# Side-chain replacements in a nanobody against a cupin domain

Target, a cupin type-1 domain-containing protein: MFSAALVTVQPGAMRELHWHTTSDEWNFFLQGSARMTIFKAPSSSRTFDYTAGDVGYIEAAECHYIENTGTEDVIFLEVLQAPKFSDISVSQWLALTPRQVVKDTLHLPDSVLDKLPRDKTLIKPGNKNMTAIADGAGESSTAAAGAGKA

Starting binder, a nanobody (VHH): QVQLVESGGGSVQAGGSLRLSCAASGTNYRIIIMGWFRQAPGKEREGVAALIVPGGLAYYADSVKGRFTVSLDNAKNTVYLQMNSLKPEDTALYYCAAEALENLKDGQEVSFSYWGQGTQVTVSA

In silico complex, binder last:
Amino acid sequence: MFSAALVTVQPGAMRELHWHTTSDEWNFFLQGSARMTIFKAPSSSRTFDYTAGDVGYIEAAECHYIENTGTEDVIFLEVLQAPKFSDISVSQWLALTPRQVVKDTLHLPDSVLDKLPRDKTLIKPGNKNMTAIADGAGESSTAAAGAGKA
Amino acid sequence: QVQLVESGGGSVQAGGSLRLSCAASGTNYRIIIMGWFRQAPGKEREGVAALIVPGGLAYYADSVKGRFTVSLDNAKNTVYLQMNSLKPEDTALYYCAAEALENLKDGQEVSFSYWGQGTQVTVSA
């Protein structure tokens, strides 16, 4: 039993930070240049770069994003072994959590937290001037670890 | 319109092997998933194996894992099901099924839109 989607991420955009609670995720990259960081318990992360023909794999409950790092659309087939897609986005998680808990966790002012979207938007504008997460946030790799060609 | 034609069915004694083939033809549609299903008399149709065409990732029902292998010949648009160590319980009508990229309902369960006519596999004790 599988569910699938063809995902398009335009240049300057990203598939927002999120996770899937019940299923591993396979990504079959068909076009463009993409970057993904996967966060693993207890506190490590790995960053991978992908192009057409590469395969990405994310274990259930591992938070991640997929950003377009190139000048053409990123297109990938996303497959979950589940009857339908279900995900939790970081922005919605924070927006729907009691405000004081979020403030105590992040130490951010209300003026910032008031801007968190309560509605889900899967593809969001990225900031291309942001550098890759430093290797000191966990393990980070630009090699296609765990990736394969189609 | 995608058309699927199975072949390779037949009779074999328990412990034997058969290889089923499913040739896909016709259409501009891009096939992204191919699967094998089976239906024994008086039972519901069940999934046996599936192959994600990009990347070649394969999935198997627990009842056949380790005994059956699915593979793809992209040049011939043909998927194979190699069935080893066959048991009488594997006796069924085997169907090839496929889904095209253009038919996906994003985020929804993949429904197999294209089906072959089926090929009979009979395993005698």

The site combines the target's N-terminal stretch, M1 to L6, with hydrophobic strand residues, including W26, F28, L30, L77 and V79, and a loop bearing Q81, P83 and F85. In the starting design, the binder's CDR1 and CDR2 lie mainly against the hydrophobic residues, while CDR3 runs along the N-terminal stretch and forms backbone hydrogen bonds with it. Nanobody residues are numbered sequentially along the chain.

All structures here are predicted, and every binding outcome is computed from them rather than measured. Each round modifies the best design so far, called the parent, and is compared with it. Replacements always refer to the binder.

## 1. L57I and V110I

Following L57I and V110I, predicted binding to the target is enhanced. In CDR2, I57 stays against target W26 but loses the contact L57 had with F28. In CDR3, I110 keeps the backbone hydrogen bond to target F2 and the contacts with F2 and S3, and now also reaches A4. Isoleucine retains valine's strand-favoring β-branch and adds a carbon, which may fill this space better, although the two replacements cannot be credited separately. Both are carried forward.

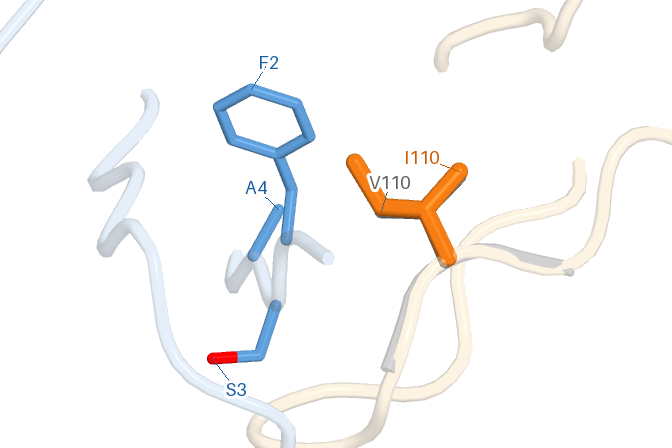
V110I beside target F2, S3 and A4, with the old side chain gray, the new one orange and the target's residues blue. Throughout, dashed lines are the polar contacts of just the one model drawn; some don't hold up in repeat predictions, and the text doesn't count them.

## 2. I32R

The predicted outcome of I32R is a large loss of binding. In the parent, I32 of CDR1 rests against target L77, whereas the variant cannot be placed reliably on the target. A long, charged side chain is probably a poor partner for this nonpolar surface. The parent is retained.

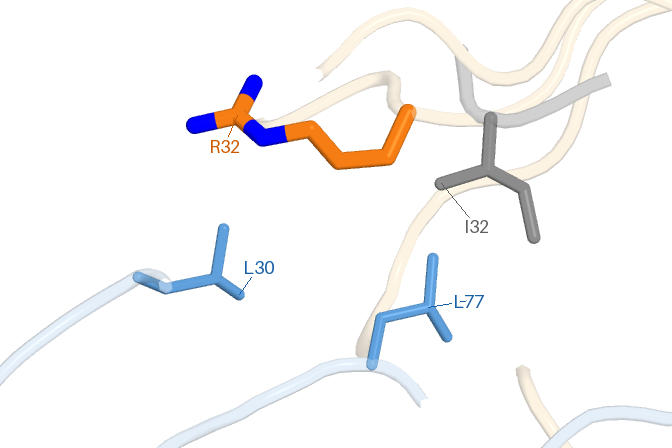
I32R with target L30 and L77.

## 3. E109D

If E109D is made, the binder is predicted to bind the target less well. E109 in CDR3 lies against target M1 and P83 and forms a backbone hydrogen bond with P83, but D109 only grazes S3 and P83. Elsewhere, binder I52 loses contact with target F2, and binder D106 loses its hydrogen bond to the L6 backbone. Since the charge is unchanged, the extra length of glutamate appears to help seat the loop. The replacement is dropped.

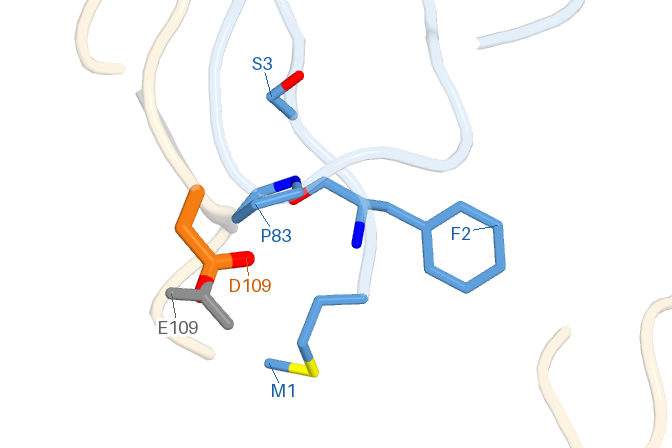
E109D with target M1, F2, S3 and P83.

## 4. K105A and E109R

It would seem from the model that K105A with E109R leaves affinity far lower. No dependable pose emerges for the variant. In the parent, K105 only brushes target A4, while E109 engages M1 and P83. The bulkier, oppositely charged residue at 109 is therefore the likelier cause, but an effect of K105A on the loop cannot be excluded. Neither replacement is kept.

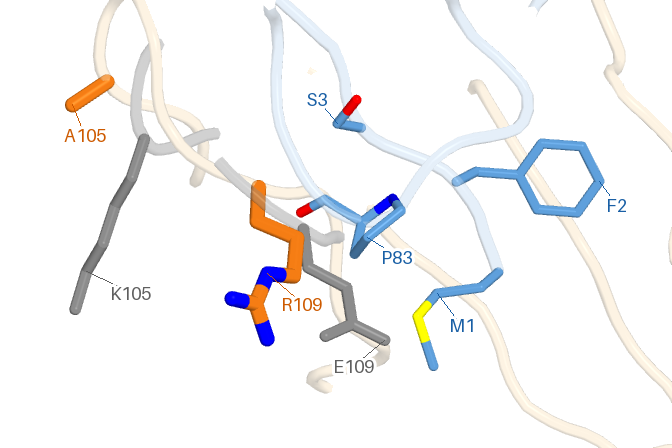
E109R and K105A laid onto the parent's pose, with target M1, F2, S3 and P83.

## 5. I52L

The binder is altered by I52L, and its predicted grip on the target is thereby tightened. I52 in CDR2 contacts target F2 and F28, and L52 keeps both while extending to W26 and V79. Binder A50 loses its contact with F2. Leucine has the same volume as isoleucine but branches farther from the backbone, which plausibly lets it reach deeper into this largely aromatic cluster. The variant becomes the parent.

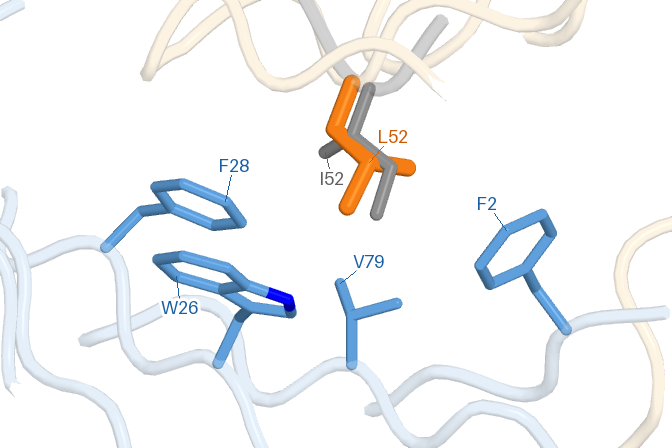
I52L among target F2, W26, F28 and V79.

## 6. P54L and L101I

P54L and L101I in the binder are together expected to raise affinity. P54 in CDR2 touches target F28, and L54 spans both F28 and L77. In CDR3, I101 meets target L6 just as L101 does. The wider hydrophobic coverage at 54 is the more evident explanation, though neither replacement is tested alone here. Both pass into the parent.

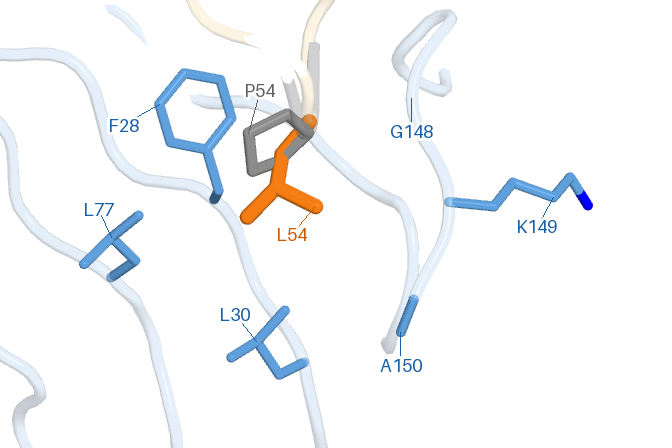
P54L with target F28, L30, L77 and G148 to A150.

## 7. I33V and E109I

Following I33V and E109I, predicted binding is greatly reduced, and the model finds no trustworthy arrangement of the complex. In the parent, I33 of CDR1 contacts target F2, while E109 contacts M1 and forms a backbone hydrogen bond with P83. Valine shortens the first side chain, and isoleucine makes the second branched and nonpolar. Either could be responsible, although a poor fit at 109 would agree with rounds 3 and 4. The parent stands.

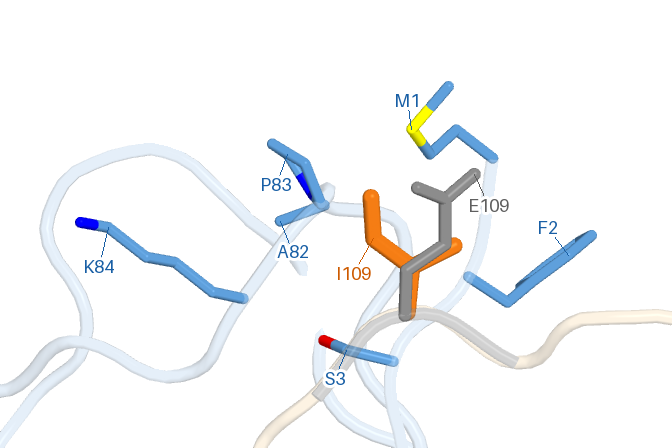
E109I laid onto the parent's pose, with target M1 to S3 and A82 to K84.

## 8. L52M and G107E

The computed outcome of L52M and G107E is a large loss of binding. M52 keeps target F28 and V79 but gives up F2 and W26. G107 in CDR3 forms backbone hydrogen bonds with target A4 and F85, and E107 exchanges these for side-chain contacts with A5 and F85. Binder D106 also loses its hold on A5 and L6, and E109 loses its hydrogen bond to P83. Unbranched methionine may fill the cluster poorly, and glutamate may crowd the loop, but their effects are not separated. Both are discarded.

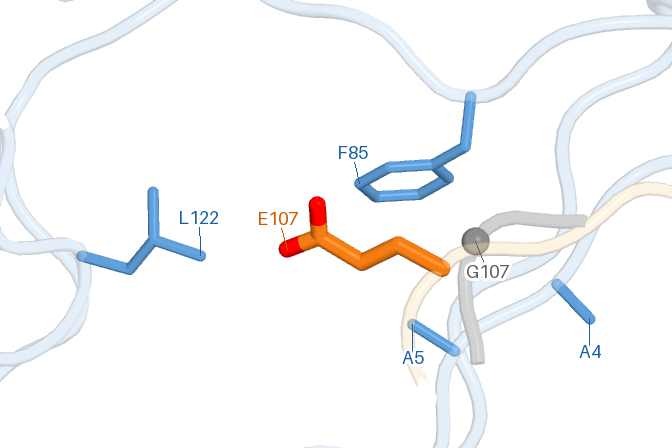
G107E with target A4, A5, F85 and L122.

## 9. D106N

If D106N is made, the binder is predicted to bind about equally well. Like aspartate, N106 lies against target A5 and forms a hydrogen bond to the L6 backbone. The two residues are similar in shape, so the negative charge appears dispensable at this CDR3 position. The parent keeps D106.

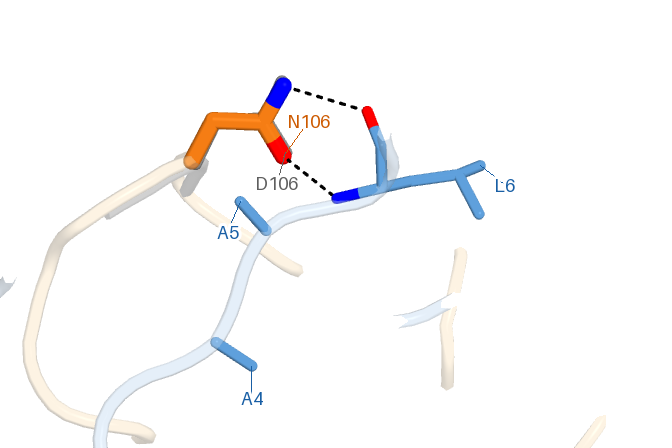
D106N with target A4, A5 and L6.

## 10. L52I

It would seem that L52I leaves predicted affinity much lower. I52 still touches target F28 and V79 but loses F2 and W26, and a regained contact between binder A50 and F2 evidently does not compensate. This reverses round 5 in a parent that now carries L54 and I101, and it supports the inference that leucine's shape suits the cluster. L52 is retained.

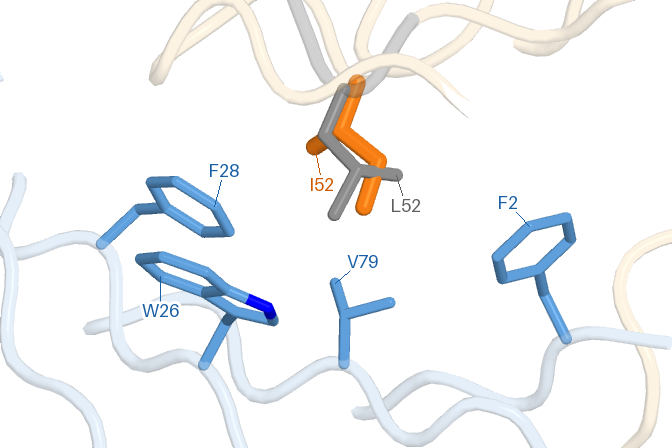
L52I among target F2, W26, F28 and V79.

## 11. I110N

The binder is altered by I110N, and its modelled grip is thereby greatly loosened. I110 lies along target F2, S3 and A4 and forms a backbone hydrogen bond with F2, whereas the variant has no convincing pose. Asparagine could in principle make the same backbone bond, so the loss probably reflects a polar amide replacing a nonpolar, strand-favoring side chain. The parent is unchanged.

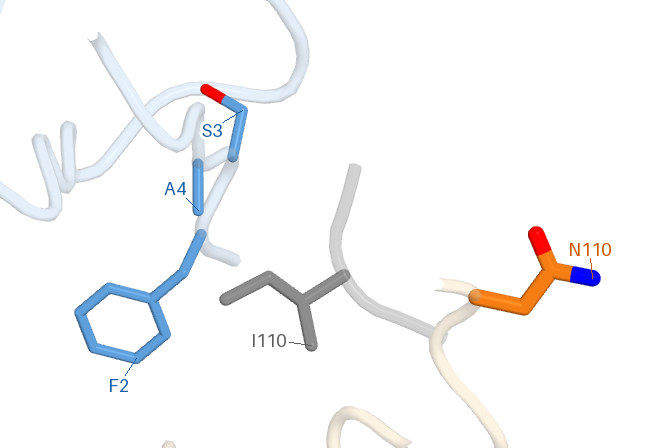
I110N laid onto the parent's pose, with target F2, S3 and A4.

## 12. L54F and Y59I

L54F and Y59I in the binder are expected to lower affinity sharply. F54 keeps target F28 and L77 and adds L30. Y59 in CDR2 contacts target F2 and Q81 and forms a hydrogen bond with W26, whereas I59 touches F2 and W26 but loses both Q81 and the bond. Binder L52 also parts from F2. Removal of the tyrosine's ring and hydroxyl may be the cause, or the bulkier F54 may shift CDR2. Neither replacement is carried forward.

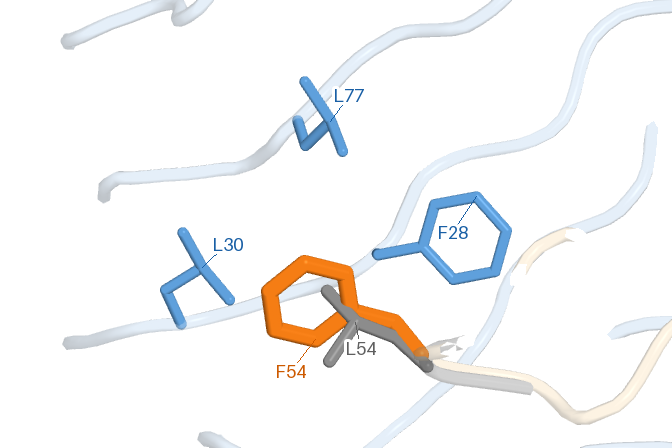
L54F with target F28, L30 and L77, the parent laid onto the variant's pose.

## 13. L54I

Following L54I, predicted binding is reduced. I54 meets target F28 and L77, as leucine does, so its own contacts do not explain the result. Binder L52 again loses target F2, which suggests that branching close to the backbone at 54 disturbs the seating of CDR2. L54 stays in the parent.

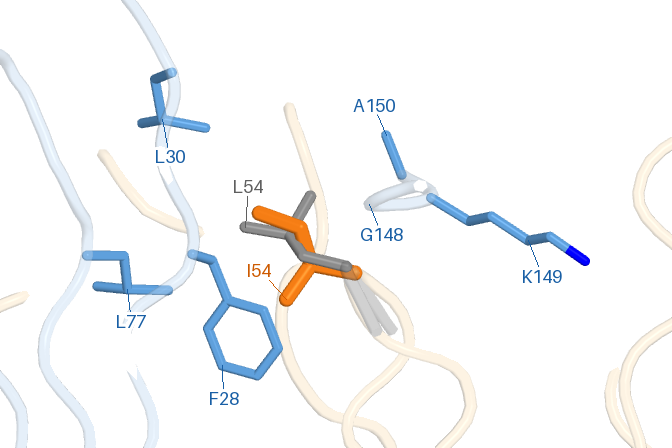
L54I with target F28, L30, L77 and G148 to A150.

## 14. A50V and G107A

The predicted outcome of A50V and G107A is no real change in binding. V50 in CDR2 makes full contact with target F2, which A50 only skims. A107 touches target F85 but lacks glycine's backbone hydrogen bonds to A4 and F85. Binder D106 loses A5 and L6, and E109 loses its bond to P83.

A gain at 50 may offset a cost at 107, or both may be minor. Much the same CDR3 contacts disappear in round 8, so their loss alone need not account for that larger decline. The parent is retained.

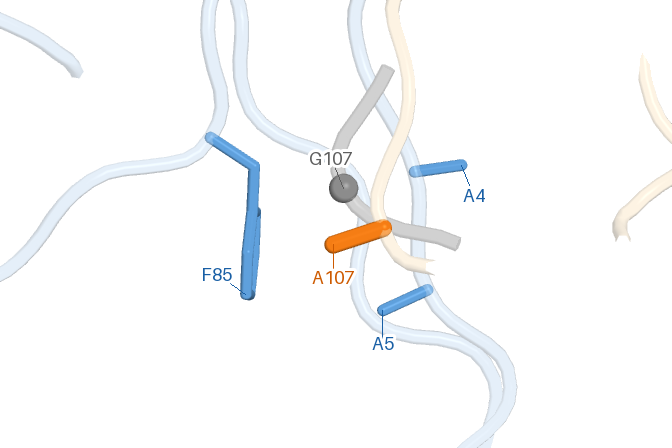
G107A with target A4, A5 and F85.

## 15. D106T and I110L

If D106T and I110L are made, the binder is predicted to bind less well. T106 stays against target A5 but lacks the hydrogen bond to the L6 backbone. L110 preserves isoleucine's contacts with F2, S3 and A4, including the backbone bond. The missing bond at 106 is the visible difference, but the altered branching at either position could also matter. Both replacements are dropped.

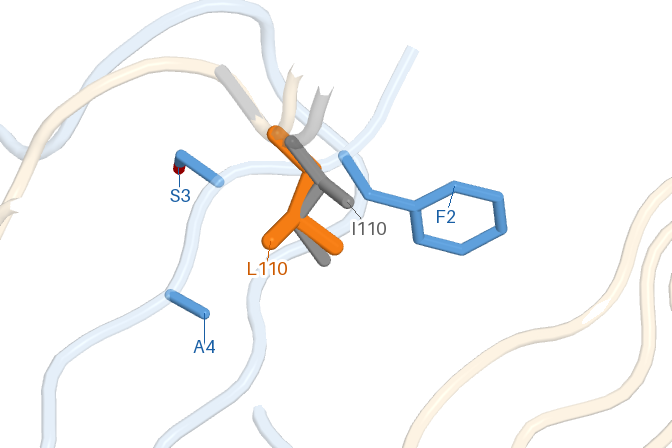
I110L with target F2, S3 and A4.

## 16. D106E and Q108E

It would seem that D106E with Q108E leaves predicted affinity about where it was. E108 keeps glutamine's backbone hydrogen bond to target A4, an interaction that does not require a particular side chain. E106 stays against A5 but loses the bond to L6. That bond therefore appears nonessential, and its absence is unlikely to explain round 15 by itself. The parent is kept.

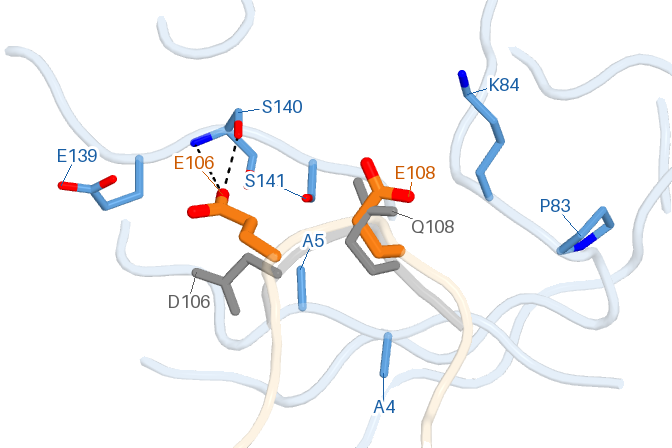
D106E and Q108E with target A4, A5, P83, K84 and E139 to S141.

## Final design and requirements of the site

The best design is the product of round 6, carrying I52L, P54L, L57I, L101I and V110I. It is predicted to bind far better than the starting nanobody, and its interface is modelled with moderate confidence.

Final sequence: QVQLVESGGGSVQAGGSLRLSCAASGTNYRIIIMGWFRQAPGKEREGVAALLVLGGIAYYADSVKGRFTVSLDNAKNTVYLQMNSLKPEDTALYYCAAEAIENLKDGQEISFSYWGQGTQVTVSA

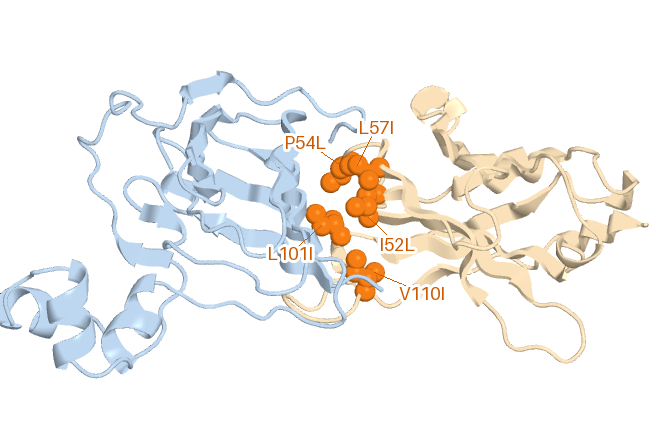
The final complex, with the target pale blue, the binder pale orange and the side chains that differ from the start as orange spheres.

The predictions favor closely fitted nonpolar side chains over the target's F2, W26, F28, L77 and V79. Binder position 52 prefers leucine, which reaches both F2 and W26. Position 54 also prefers leucine, spanning F28 and L77, and isoleucine is an inferior substitute at both positions. I32 suits target L77, where arginine should be avoided. I33, I57 and Y59 complete this surface, with Y59 adding a hydrogen bond to W26, although none is varied alone.

Along the target's N-terminal stretch, the predictions favor a CDR3 that pairs backbone to backbone, with isoleucine at 110, glutamate at 109 beside M1 and P83, and I101 against L6. Asparagine at 110 and aspartate at 109 are disfavored, as is every combination tried that replaces E109. Glycine remains the cautious choice at 107, though alanine is tolerated alongside V50. There is more latitude at 106, which accepts asparagine, and at 106 and 108 together, which accept glutamate, in each case without a predicted gain.